# A nanobody against a Clostridium thioredoxin-family protein

The target was a Clostridium thiol-disulfide isomerase and thioredoxin, possibly a single domain of it: MVKLNSLQEIEEYIKSNDISFLYFGNETCGVCTALLPKIIEILKRYPNIKMAYIEIDDVKLAMERYSIFTIPVILLYVEGKETIREARFISVNDVEEKLKRISTIYK

The starting binder was a nanobody, numbered here sequentially along its chain: DVQLVESGGGLVQPGGSLRLSCAASESLSPIYFMAWYRQGPGEQRELVAVISSRGDTDYADSVKGRFTISRDNAKNMVYLLMSNLRPEDTAVYYCNRYDREPWGQGTQVTVSS

Backbone model:
Amino acid sequence: MVKLNSLQEIEEYIKSNDISFLYFGNETCGVCTALLPKIIEILKRYPNIKMAYIEIDDVKLAMERYSIFTIPVILLYVEGKETIREARFISVNDVEEKLKRISTIYK
Amino acid sequence: DVQLVESGGGLVQPGGSLRLSCAASESLSPIYFMAWYRQGPGEQRELVAVISSRGDTDYADSVKGRFTISRDNAKNMVYLLMSNLRPEDTAVYYCNRYDREPWGQGTQVTVSS
């Protein structure tokens, strides 16, 4: 799992991958640490979707840049365009359904 | 936030056709997926059709072969061409940027015998 440590690394990751899955959280957030392993398992089934983790306290400027007001937040980009945004009460099943549809449509 | 205004709904007989329109307040260019959803009486909102910025589409099984989604980024419009309509297609139809707030008011489609 790739960890991104700056706005520049985040922007380059989005630019260099067709589909980027960004997980924003921190290690002291119980919801974040409980959800993350489930997300990692899902993404094993979608190798064309490139996952990265951002520790938000290490990249505080990302809060304004990506409009992150709570954690965890999932952002997914397709060809540099924000396509999925999940926050607050994130449903693992809803996330996977959206990923499956993207993989079906995007070759 | 992008404001979306749906139109083109109405009363139609089974087997009929309608074209729904969705006008966006801002450019669609930065939006990868645009979608149509519908919500029948007492039901949850369900995805009907989705179109990517490249024009790739996917449809709910219940509407495949009868509905066609399209988008016109130059006019900031999304369309849903509905043909061979059935009573079970009766719903409020919503245009959306792939299950994101805010939702518009929707447009009512009623298919009655």

The site combined a strand region of the target (V78 and K81 to I84, with E79 in a loop), a helix (K98, R101, I102, I105) and the tail (Y106, K107). Hydrophobic side chains sat there among charged ones, mostly positive.

Every structure, and every gain, loss or tie described here, was a computational estimate rather than a measurement. Each round mutated the template, meaning the best design up to that point.

## CDR2 and CDR3, from strand to helix

Round 1 tried S53L in CDR2, where serine only grazed the target's K81. With S53L introduced, predicted affinity rose, and the mutation was kept. Leucine rested against K81, probably using the hydrocarbon stem beneath lysine's charge as a hydrophobic surface.

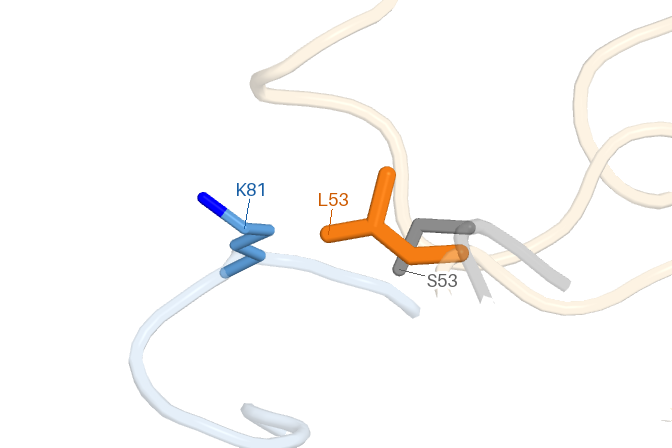
S53L beside the target's K81, with the old side chain gray, the new one orange and target residues blue. In every panel, a dashed line is a polar contact in that particular model; a bond that most other predictions lack is treated as absent in the text.

Round 2 tested R54L+D99R. The binder's R54 formed a salt bridge with the target's E79, while D99 in CDR3 lightly touched the target's K98. This variant was predicted to bind far less tightly than the template, and no reliable pose emerged. Losing the bridge may have hurt, as may placing arginine near the target's positive K98 and R101.

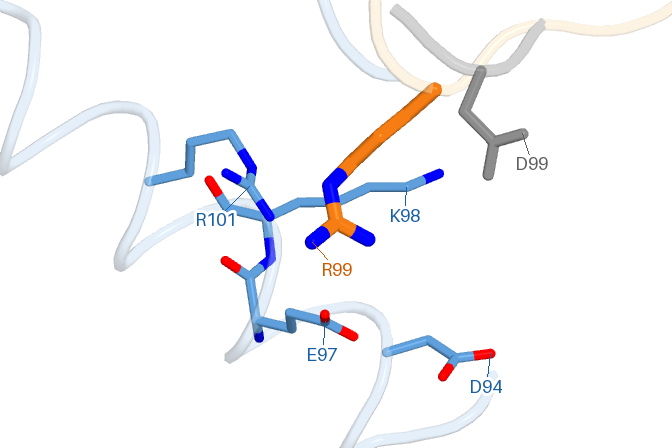
D99R laid onto the earlier pose, near the target's D94, E97, K98 and R101.

Round 3 changed that same lightly engaged aspartate with D99L. Our model suggested that this enhanced recognition, and it entered the template. Leucine settled against the target's K98, R101 and I102, while the binder's Y98 shifted from K98 toward I105. Despite its charges, this stretch of helix seemed to suit a hydrophobic partner.

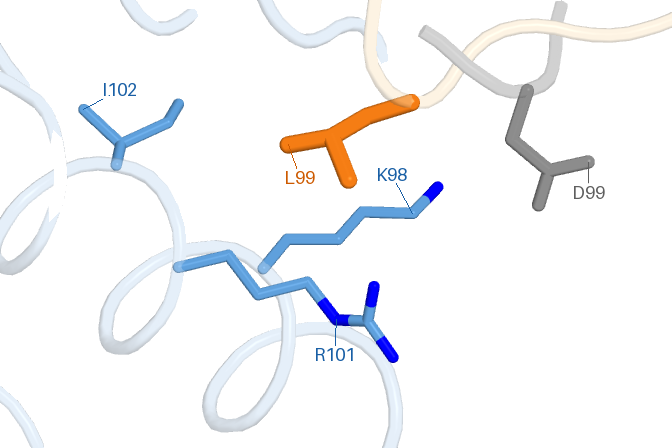
D99L with the target's K98, R101 and I102.

Round 4 replaced both new leucines with L53Y+L99H, at the target's K81 and helix respectively. With these present, the predicted hold loosened. Tyrosine still met K81, but histidine kept only the target's K98, giving up R101 and I102. That thinner coverage of the helix was a plausible cause, though neither mutation was tested alone.

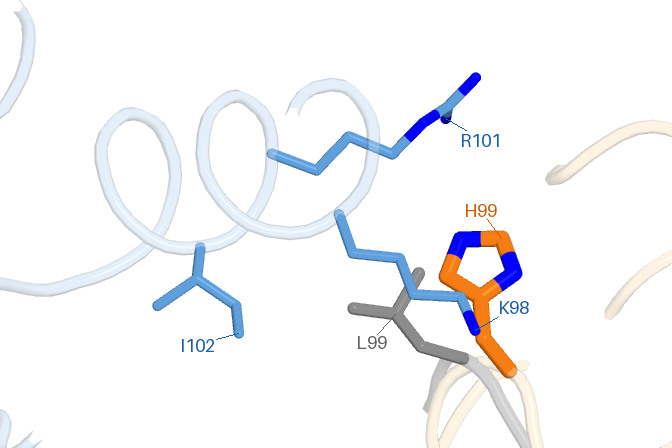
L99H with the target's K98, R101 and I102.

## Around K81, I105 and the target's tail

Round 5 combined P30D+R54P+D56Y+R100G. P30 skimmed the target's K81 and E82, R54 paired with E79, D56 lay against K107, and R100 brushed E82 and T83. Computed affinity rose, and all four were carried forward.

D30 formed a salt bridge with the target's K81, Y56 lay along K107, and L99 now reached I84. Neither P54 nor G100 held a steady contact, and L53 eased away from K81. The new charge pair may have helped, but no single mutation could claim the gain.

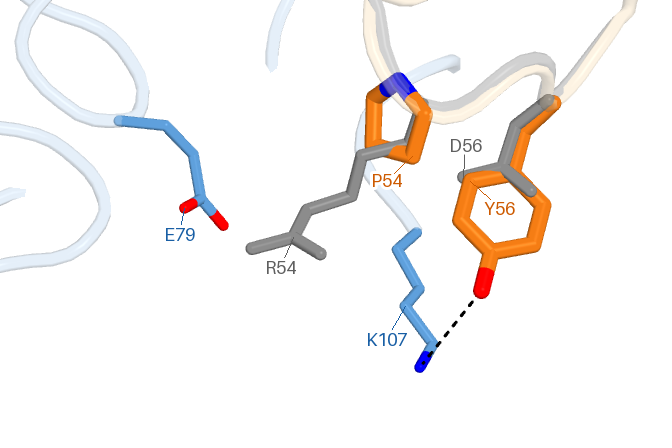
D56Y and R54P with the target's E79 and K107.

Round 6 tried V50A, shortening a CDR2 side chain that leaned on the target's I105. The variant was predicted to bind less tightly than the template. Alanine scarcely reached I105, so lost hydrophobic contact was the likely cost in this background.

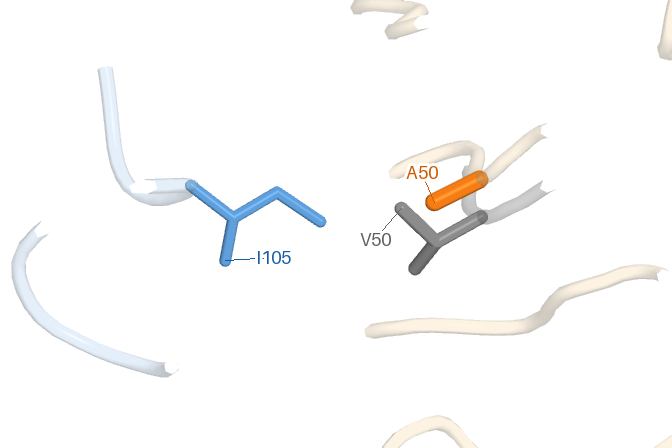
V50A beside the target's I105.

Round 7 tested V50A+L53I, changing the valine against the target's I105 and the leucine now just grazing K81. The model suggested that the pair hindered recognition. Isoleucine made contact with K81, but alanine had no lasting contact with the target. Any benefit at position 53 apparently failed to offset the shorter side chain.

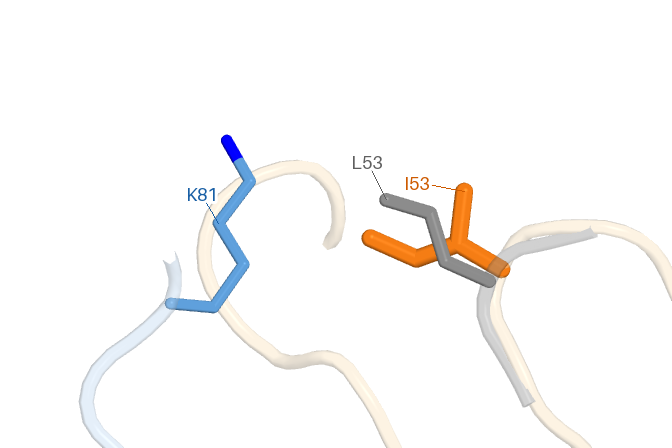
L53I beside the target's K81.

Round 8 used D30R to reverse the CDR1 charge paired with the target's K81. The predicted hold loosened sharply, leaving no trustworthy pose. Arginine probably turned attraction to the lysine into repulsion.

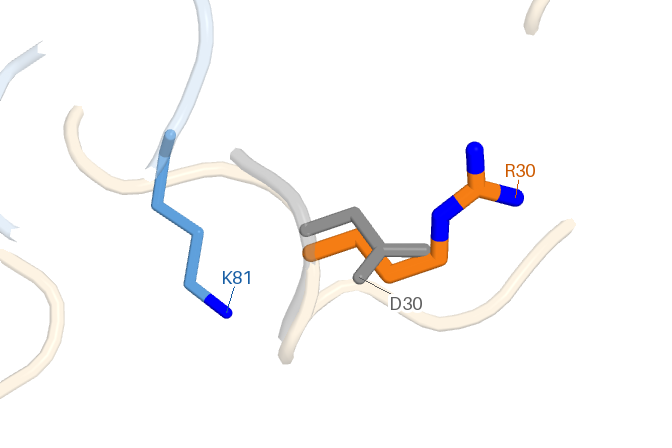
D30R beside the target's K81.

Round 9 tried V50A+E101G. V50 still sat against the target's I105, whereas the binder's E101 in CDR3 had no steady partner. Predicted affinity rose, and both mutations joined the template.

Alanine barely met I105 and glycine made no stable contact. Elsewhere, the binder's Y32 regained a hydrogen bond to the target's E79, framework Y37 gained one to R101, and L53 returned to K81, although Y98 left I102. Since V50A alone had lost ground, E101G made the difference in this pairing, perhaps by letting CDR3 and the whole binder settle differently.

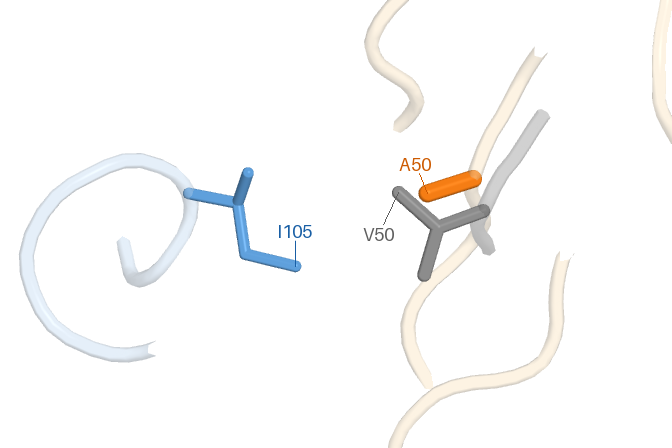
V50A, from the V50A+E101G variant, beside the target's I105.

## The aromatic contacts

Round 10 tested D30Q+F33N. D30 paired with the target's K81, and F33 in CDR1 nestled among V78, I102, I105 and Y106. The variant was predicted to bind far more weakly and could not be placed with confidence. Glutamine lacked the charge for a salt bridge, and small, polar asparagine probably suited that hydrophobic patch poorly.

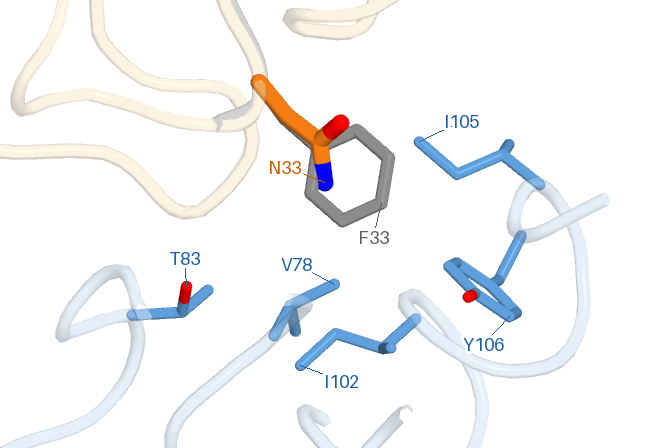
F33N laid onto the earlier pose, among the target's V78, T83, I102, I105 and Y106.

Round 11 combined F33K+L53V+P54L+Y98W. F33 covered that patch, L53 touched the target's K81, and P54 had no regular partner. The binder's Y98 lay against the target's R101 and I105 and hydrogen-bonded with R101. Modelled recognition suffered badly, with no dependable pose. Burying lysine or enlarging the ring at 98 could each have been costly, but their effects could not be separated from the rest.

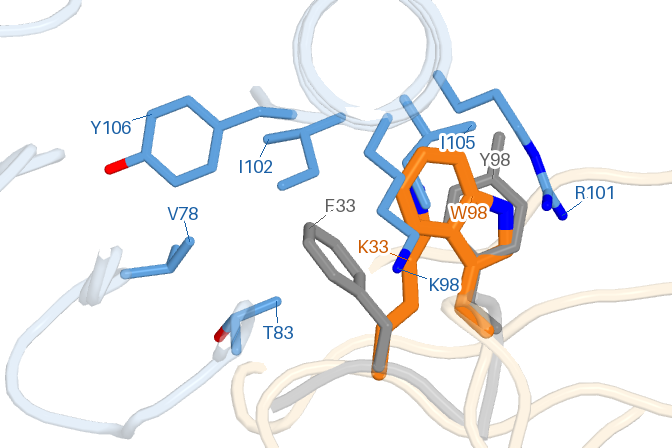
Y98W and F33K laid onto the earlier pose, near target residues including V78, R101, I102 and I105.

Round 12 tried Y56L, replacing the ring that rested on the target's K107. The predicted hold became much looser. Leucine still touched K107, and F33 even gained the target's T83, so the contacts did not explain the drop. Tyrosine's broad face or hydroxyl may have offered the lysine something leucine could not.

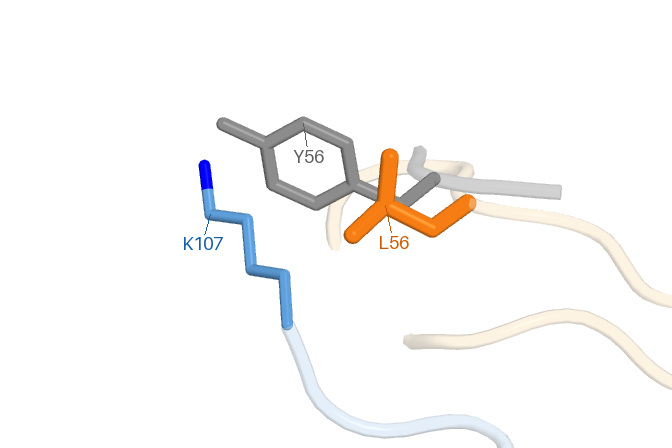
Y56L beside the target's K107.

Round 13 tested F33I+Y56M+D58Y+Y98W. The old residues met the target's hydrophobic patch, K107, I105, and R101 with I105, respectively. Computed affinity fell steeply, and the pose was uncertain. The replacements were all fairly hydrophobic, hinting that shape mattered as well, though no single culprit could be named.

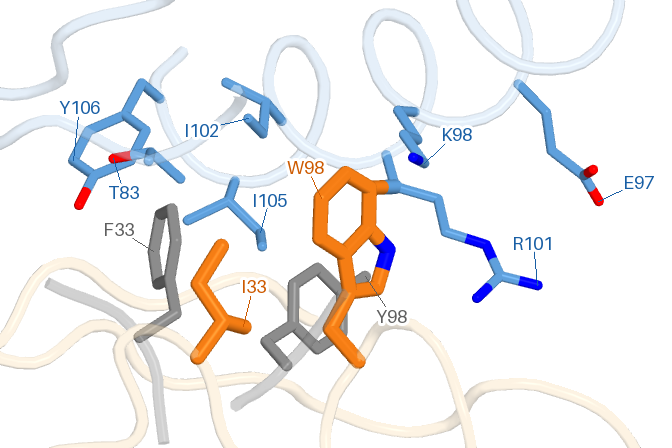
Y98W and F33I near target residues including T83, R101, I102, I105 and Y106.

## CDR1 and its partners across the site

Round 14 tried Y32D+L99I. Y32 contacted the target's V78, E79, K81 and Y106, with a hydrogen bond to E79, while L99 spanned I84, K98, R101 and I102. The variant was predicted to bind much less tightly and lacked a convincing pose. Aspartate removed a broad ring and may have repelled E79, while isoleucine's earlier branching may have fitted the helix poorly.

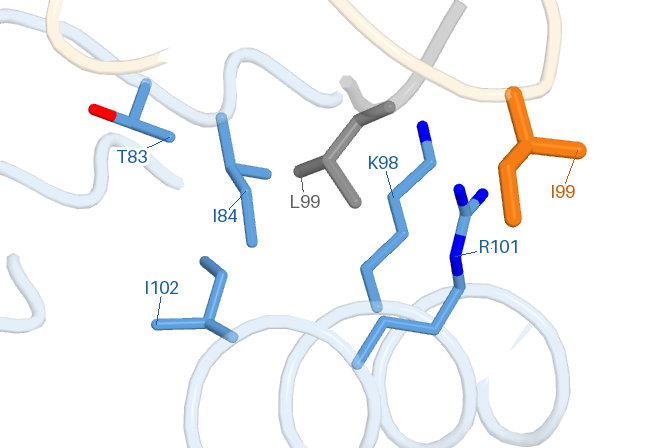
L99I laid onto the earlier pose, with the target's T83, I84, K98, R101 and I102.

Round 15 combined D30N+P54L+Y56R+D58G. D30 bridged to the target's K81, P54 had no steady contact, Y56 met K107, and D58 met I105. The model suggested far poorer recognition and gave no clear placement. Removing two acids and adding arginine near K107 plausibly clashed with this positive surface.

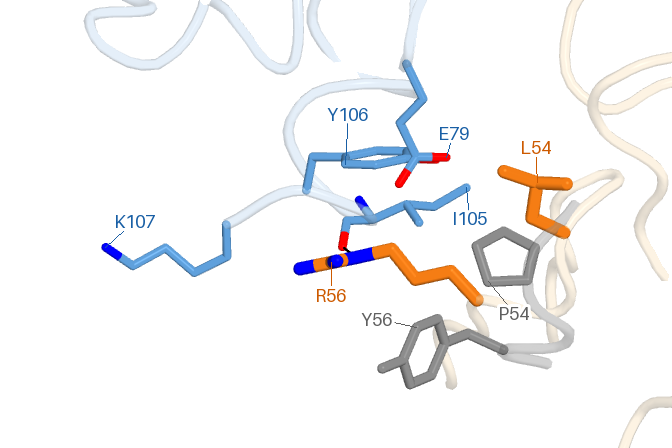
Y56R and P54L with the target's E79, I105, Y106 and K107.

Round 16 tested S29A+D30S. Both old residues engaged the target's K81, S29 through a backbone hydrogen bond and D30 through its charge. The predicted hold weakened greatly. Both replacements only skimmed K81, Y32 lost its hydrogen bond to the target's E79, and D58 left I105. New contacts from F33 and L99 to the target's T83 apparently could not replace the grip on K81.

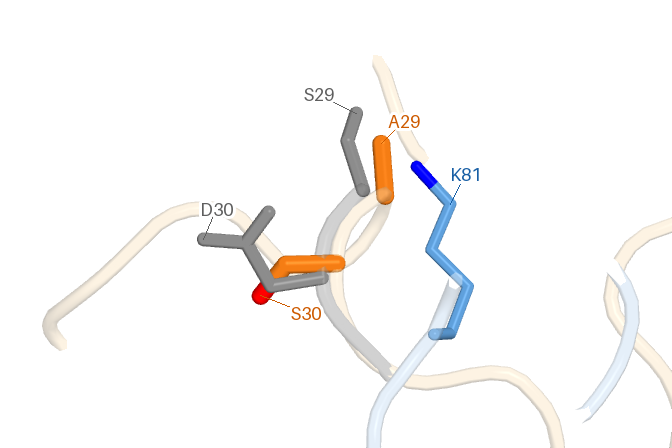
D30S and S29A beside the target's K81.

Round 17 tried D30Y+L99T, changing the partner of the target's K81 and the leucine spanning I84 and the helix. Predicted affinity dropped sharply, with no reliable pose. Tyrosine could not supply the negative charge, and smaller, more polar threonine probably covered less hydrophobic surface.

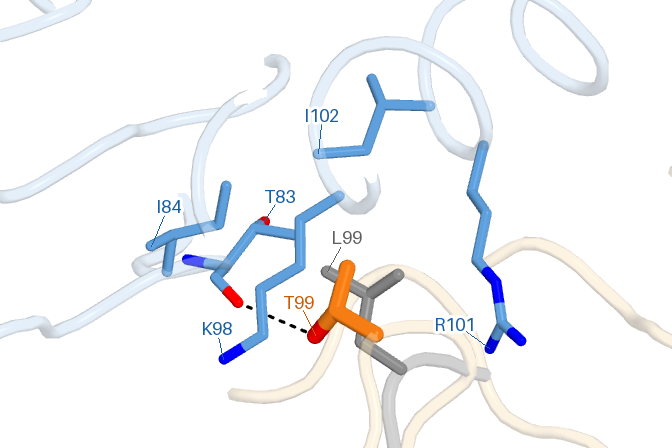
L99T laid onto the earlier pose, with the target's T83, I84, K98, R101 and I102.

## What the target wanted

The best design came from round 9 and carried P30D+V50A+S53L+R54P+D56Y+D99L+R100G+E101G. It had a confidently modelled interface and was predicted to bind far better than the start.

Its sequence was: DVQLVESGGGLVQPGGSLRLSCAASESLSDIYFMAWYRQGPGEQRELVAAISLPGYTDYADSVKGRFTISRDNAKNMVYLLMSNLRPEDTAVYYCNRYLGGPWGQGTQVTVSS

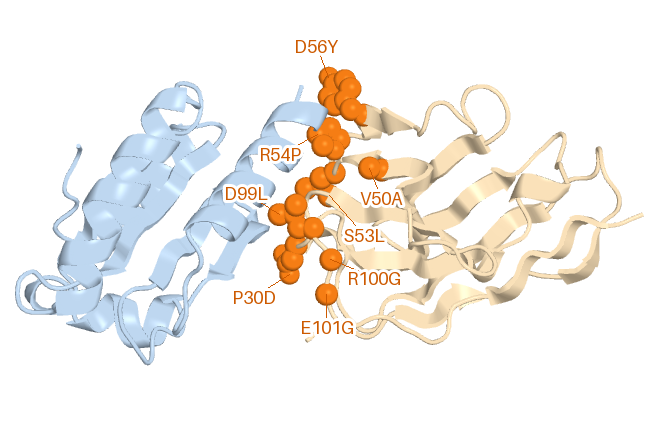
The final complex, with the target pale blue, the binder pale orange and side chains that differ from the start as orange spheres.

The predictions favored surrounding the target's K81 with aspartate at binder position 30, the backbone of S29 and leucine at 53. They favored leucine at 99 against the helix and tyrosine at 56 against K107. Glycine at binder position 101 helped indirectly, and alanine at 50 came out ahead only in its company.

The rest of the modelled interface relied largely on the binder's aromatics: Y32 by the target's V78 and E79, F33 in the hydrophobic patch, and Y37 and Y98 at R101, with D58 against I105. Those positions were changed only in combinations, or not at all, so their individual needs remained less certain.

The predictions argued against losing the acid at 30, trading Y56 for leucine, putting polar residues at 33 or 99, and aiming positive charges at the target's lysines and arginines.